The target is a LytR/AlgR family response regulator transcription factor from an unclassified Zunongwangia: MKLDDILYAESIKNYVVIHTEKEQLVTYNTLKKIQQSLPEENFIKIHKSYIVALNKIEKTDNFEVWINRKDLPLGDTYRTEFFKKINAKKL

The starting design is a 63-residue minibinder: SLVERYTRRISSLLPRLIRALGLLDEAIENGDSPERIDYLETADKTLFAMIQATSRKRAIARQ

The predicted pose of the binder on its target:
């Protein structure tokens, strides 16, 4: 699996689902370990249960991140770092 | 193609796993019997094993 194909990773109990453009990959793993294997410059945790690819985000507001026509929650404690990183990339 | 067929099968299995995990969480929260919780845990593990087997077949088909 290529990193460029990854849209977001979702934590569901003891499983992580990696969502790509064409398929889903399911692994018995923690979101923390998945985050450690992903490049920090292009992947950011937006919620206790979600890591998203910055280059795949379609739009965002203070509460949600839209990716692949889905709205994912932007957690309160993740908001500041998220917008710091998004604004740095836009420049 | 075999890759597309396996991908569709995983896409059909994943919602079943997610629902089963939700049922397990609900059973634990409600204090359901140990027998029901064990049944739901077995269902989760079975669904994950089916997804893993299908994913391995897909990887082989890609070669």

The site consists of target strand residues I12, Y15, V17 and Q24 through Y28, with K13, K22 and E23 in adjoining loops. Two binder helices cover it, placing hydrophobic side chains against the strands and charged ones opposite target K13 and E23. All structures are computed, and every gain, loss or lack of change described here is likewise an estimate, not a measurement. Each trial alters the parent sequence, meaning the best binder so far, and is compared with it.

In trial 1, F48→I greatly reduces predicted binding. Binder F48, on helix 2, lies against target Y15, V26, T27 and Y28, whereas the isoleucine variant cannot be placed reliably on the target. A smaller, β-branched side chain probably cannot reproduce the broad contact that the flat ring makes with this patch.

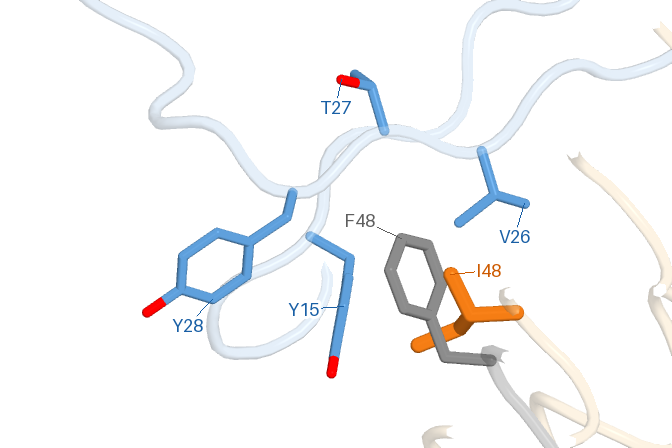
F48→I is shown with target Y15, V26, T27 and Y28, with the old side chain in gray, the new one in orange and target residues in blue. Each close-up shows one of several predicted models, with close polar atoms joined by dashes; the text counts only contacts that most of the models share.

Trial 2 tests R58→E, and predicted binding is again sharply reduced. In the parent sequence, R58 on helix 2 forms a salt bridge with target E23. The variant has no dependable bound model, plausibly because the substitution turns an attractive pair into two neighboring negative charges.

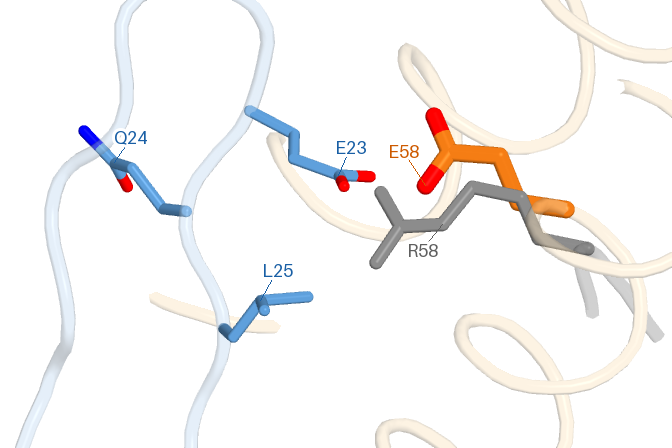
R58→E is shown with target E23, Q24 and L25.

With L21→M in trial 3, predicted binding is reduced. Binder L21, on helix 1, rests against target K13 and Y15, and the position of the binder becomes uncertain after the change. Methionine is also hydrophobic but is longer and more flexible, which suggests that the shape of leucine matters here.

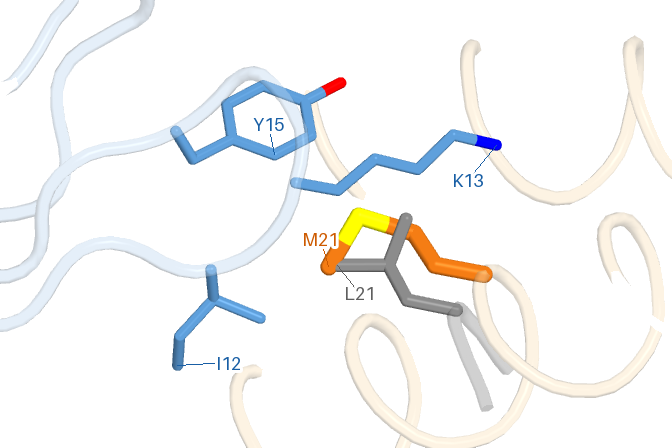
L21→M is shown beside target I12, K13 and Y15.

Trial 4 combines I18→L, L24→F and R58→S, and greatly reduces predicted binding. Beforehand, binder I18 contacts target I12, binder L24 grazes target K13, and binder R58 pairs with target E23. No reliable complex emerges for the variant. Serine cannot supply the salt bridge, but that effect is inseparable from the two changes on helix 1.

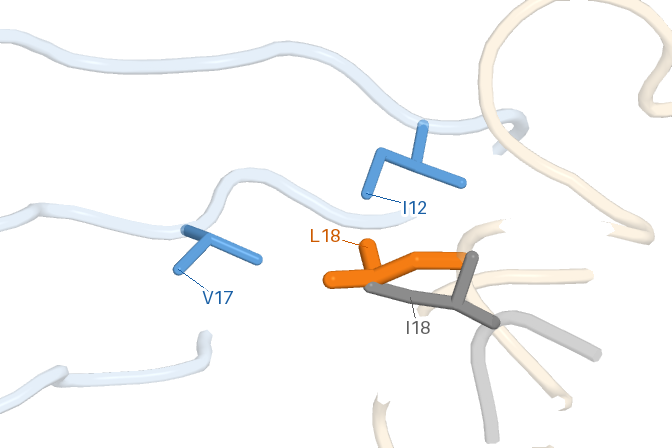
I18→L is shown with target I12 and V17, with the variant overlaid on the parent pose.

The substitutions I18→L, L21→H and L24→D in trial 5 also leave predicted binding much reduced. All three lie where helix 1 meets target I12, K13 and Y15, and their new contacts are unresolved. Exchanging two leucines for polar residues may weaken the hydrophobic face of the helix, although no single cause is isolated.

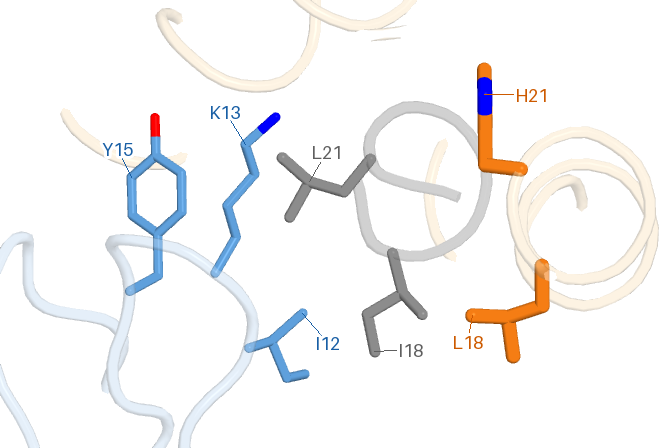
L21→H and I18→L are overlaid on the parent pose near target I12, K13 and Y15.

Trial 6 introduces S11→A, L14→I and F48→W, with a large reduction in predicted binding. In the parent sequence, S11 lightly touches target Q24, while binder L14 sits against target V17, Q24 and V26, sharing that last residue with binder F48. The variant finds no convincing placement, perhaps because hydrophobic contacts on both helices are reshaped at once.

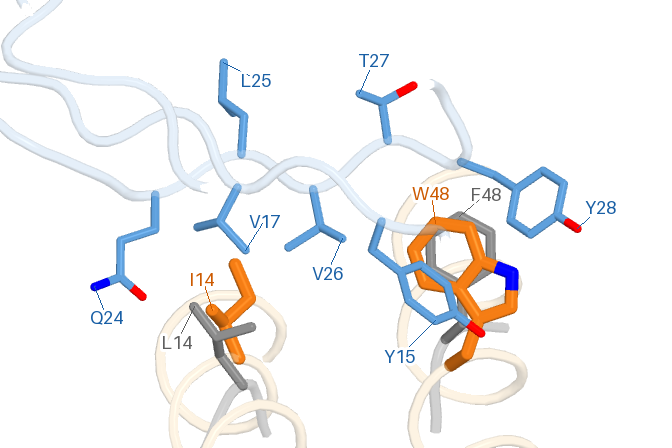
F48→W and L14→I are shown with target Y15, V17 and Q24 through Y28.

In trial 7, S11→A, I18→E and L24→K together reduce predicted binding. The bound arrangement is uncertain, so only the former contacts offer clues. Glutamate would bring a charge against nonpolar target I12, and lysine would sit near the like charge of target K13. Either could contribute, as could the change beside target Q24.

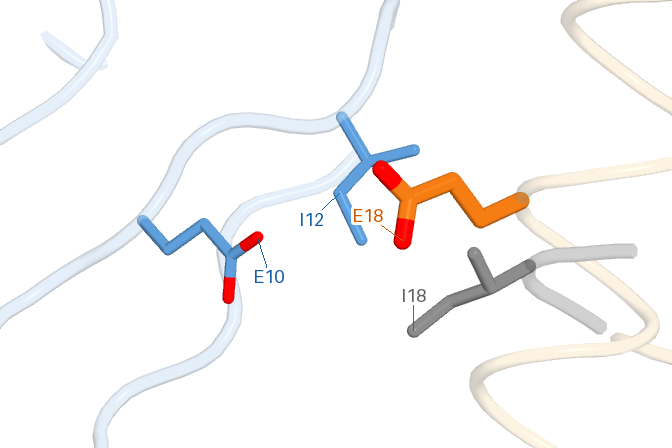
I18→E is shown with target E10 and I12.

Trial 8 makes F48→W alone, and predicted binding is greatly reduced. The parent's fit against target Y15, V26, T27 and Y28 gives way to a poorly defined complex, so this substitution could by itself account for trial 6. Since both isoleucine and tryptophan fare badly, the patch appears to select for the size and shape of phenylalanine.

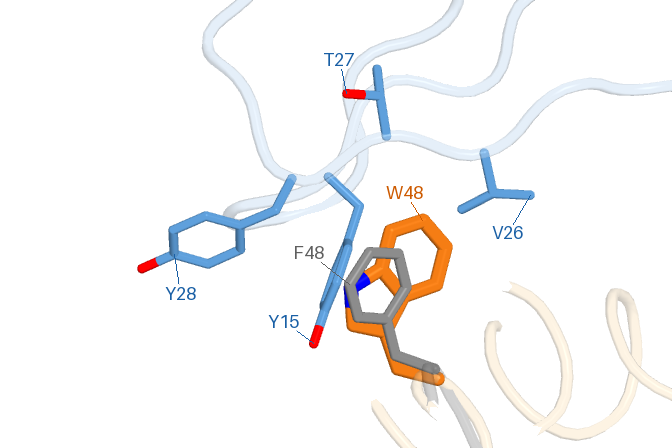
F48→W is overlaid on the parent pose with target Y15, V26, T27 and Y28.

After L21→F, L24→V and R58→Y in trial 9, predicted binding is strongly reduced. The new contacts cannot be assigned with confidence. Tyrosine lacks the charge that pairs with target E23, and phenylalanine adds bulk near target K13 and Y15, but the share of each substitution is unknown.

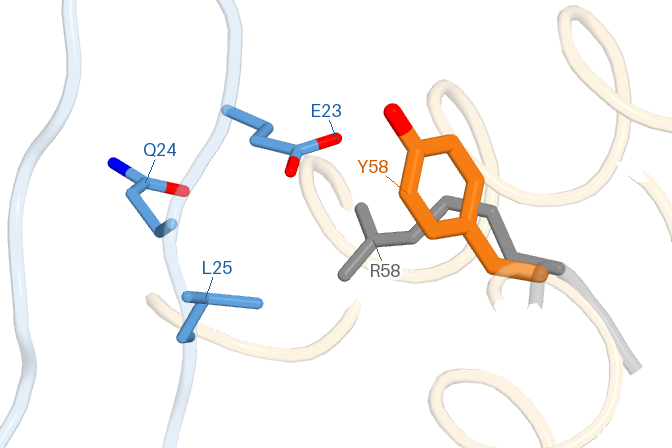
R58→Y is overlaid on the parent pose with target E23, Q24 and L25.

Trial 10 tests T7→S, and predicted binding is improved. On helix 1, threonine simply rests against target E23, whereas serine forms a hydrogen bond to it. Removing the methyl group may let the hydroxyl turn toward the glutamate. Binder L14 loses its contact with target Q24, but the net effect is favorable and S7 enters the parent sequence.

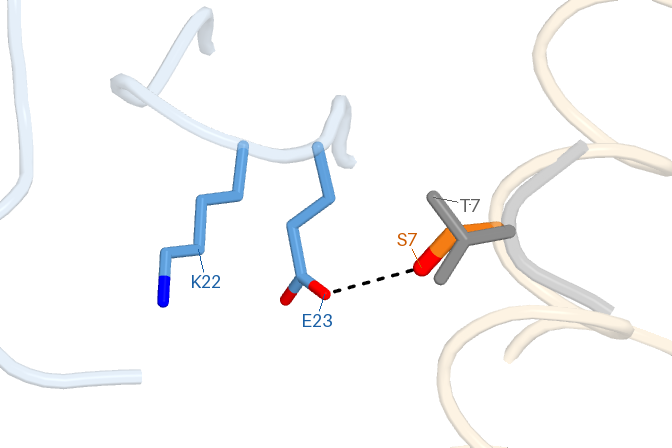
T7→S is shown with target K22 and E23.

In trial 11, L17→I greatly reduces predicted binding. Binder L17, on helix 1, leans on target Y15, while the variant has no trustworthy bound structure. The two side chains are equal in size, so branching closer to the backbone may spoil the fit against the tyrosine or suit the helix less well.

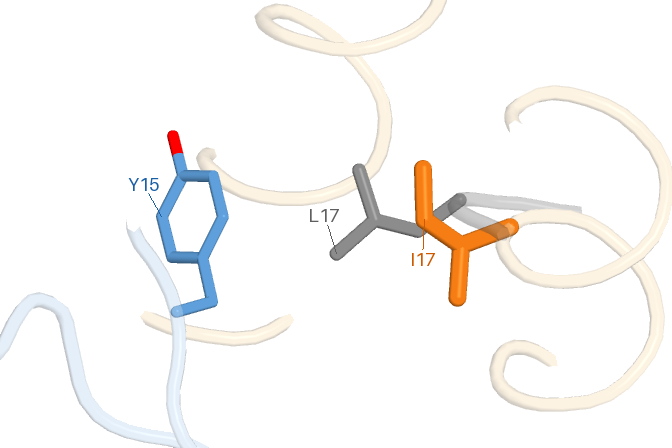
L17→I is shown beside target Y15.

With S55→Q in trial 12, predicted binding is greatly improved. The serine on helix 2 scarcely reaches target L25. Glutamine lies against target L25 and V26 and forms a hydrogen bond to the V26 backbone. Its extra length probably spans the gap between helix and strand, bringing an amide to an available main-chain group. Q55 is carried forward with S7.

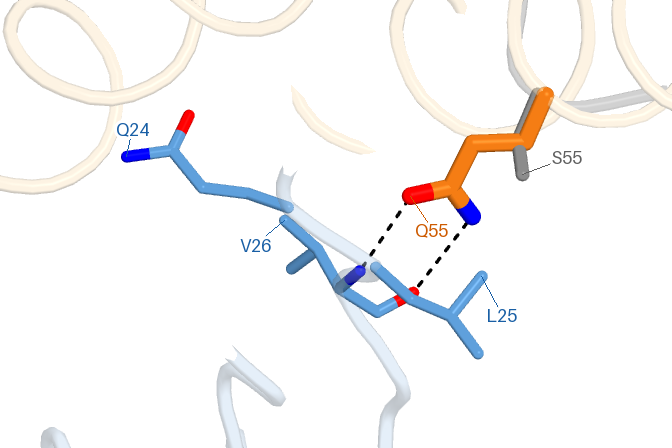
S55→Q is shown with target Q24, L25 and V26.

Trial 13, Y39→F, leaves predicted binding essentially unchanged. Neither ring at this helix 2 position makes a persistent contact with the target, which likely explains why removing the hydroxyl matters little. The parent sequence keeps Y39.

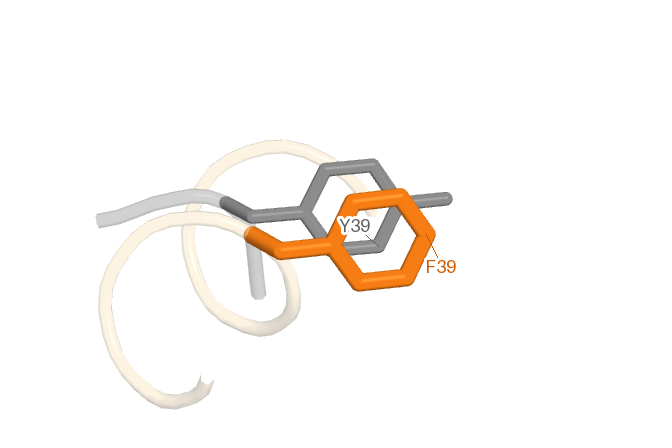
Y39→F is shown, with no target residue near enough to draw.

Trial 14 combines I10→V, P15→D and R62→K, and improves predicted binding. On helix 1, position 10 still only brushes target Q24 and V26, and position 15 has no lasting target contact in either form. On helix 2, lysine preserves the salt bridge to target E23. Elsewhere, binder S11 loses a hydrogen bond to target Q24, and binder Q55 loses its packing against target V26 while keeping the backbone hydrogen bond. These contacts do not explain the gain. Replacing proline may stabilize helix 1, but that change is not tested alone. All three substitutions join the parent sequence.

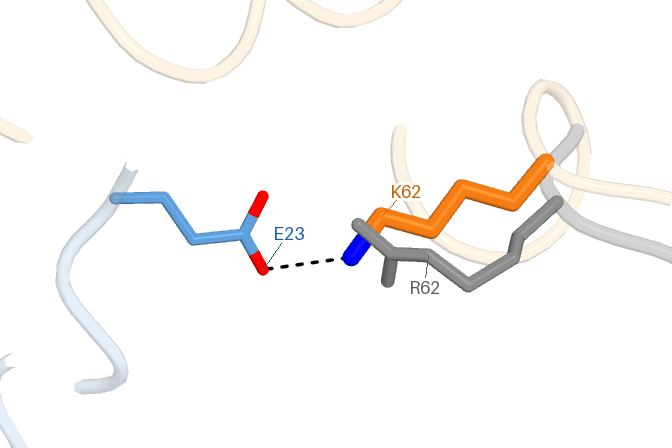
R62→K is shown with target E23.

In trial 15, S7→D, D25→E and F48→Y sharply reduce predicted binding, and no dependable complex is obtained. Aspartate puts a negative charge where binder S7 hydrogen-bonds to target E23. Glutamate lengthens the helix 1 side chain that forms a salt bridge with target K13, and tyrosine adds a hydroxyl at the sensitive binder position 48. Any of these could be responsible.

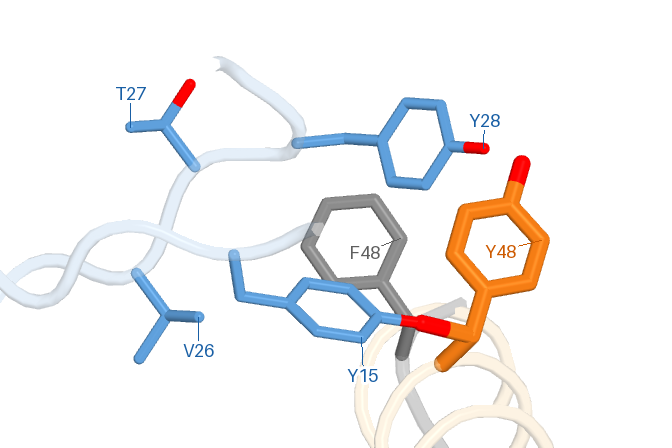
F48→Y is shown with target Y15, V26, T27 and Y28.

Trial 16 makes L21→Y, and predicted binding is reduced. Tyrosine contacts target K13 and Y15 as leucine does, and binder Q55 regains its packing against target V26, so the contacts alone do not account for the decline. Taken with the methionine result, it suggests that the compact, branched leucine fits this spot better than a longer side chain.

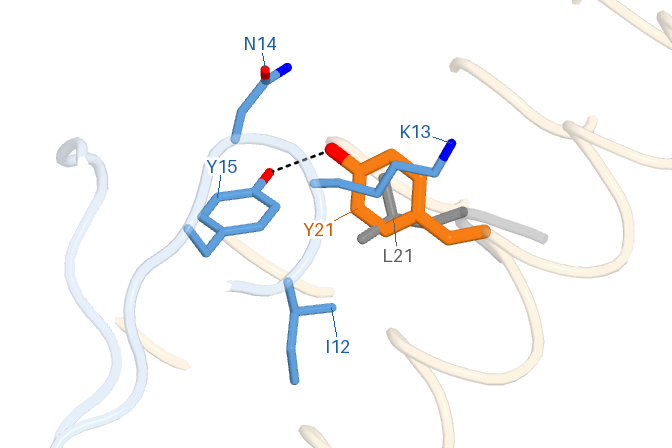
L21→Y is shown with target I12, K13, N14 and Y15.

With L14→Y, L21→D and F48→L in trial 17, predicted binding is greatly reduced. Binder Y14 keeps target V17, adds I12 and H19 and hydrogen-bonds to E10, but leaves V26. Binder D21 retains target K13 and loses Y15, while binder L48 retains target Y15 and Y28 and loses V26 and T27. Binder Q55 again lies against target V26. The added contacts apparently fail to offset thinner coverage of the central strands, although the three effects cannot be separated.

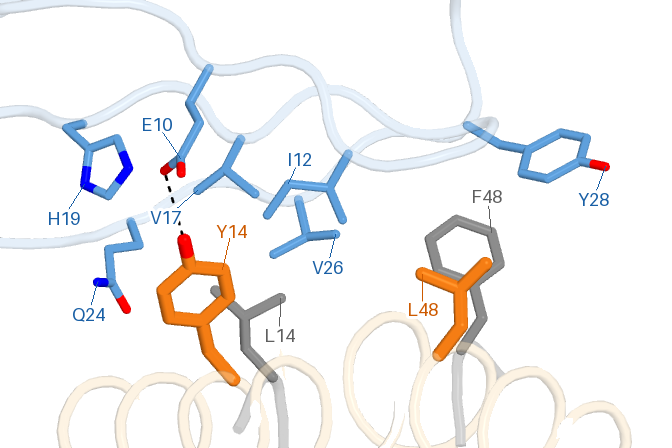
L14→Y and F48→L are shown with target E10, I12, V17, H19, Q24, V26 and Y28.

The best design overall carries T7→S, I10→V, P15→D, S55→Q and R62→K: SLVERYSRRVSSLLDRLIRALGLLDEAIENGDSPERIDYLETADKTLFAMIQATQRKRAIAKQ

Its predicted binding is greatly improved over that of the starting design, and its interface is modelled with confidence.

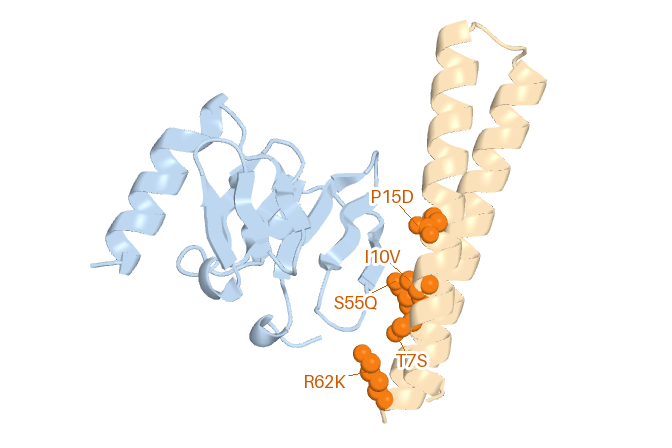
The final complex is shown with the target in pale blue, the binder in pale orange and the side chains that differ from the start as orange spheres.

The predictions favor a closely fitted hydrophobic center on the binder: F48 across target Y15, V26, T27 and Y28, with L14 and I51 at target V26, L17 and L21 at target Y15, and I18 at target I12. Around it, they favor a glutamine at binder position 55 that reaches the target V26 backbone, a serine at 7 and positive side chains at 58 and 62 facing target E23, with binder D25 retained opposite target K13. They disfavor a negative charge at binder position 58 and even conservative changes of shape in the center, namely isoleucine at 17, methionine or tyrosine at 21, and isoleucine or tryptophan at 48.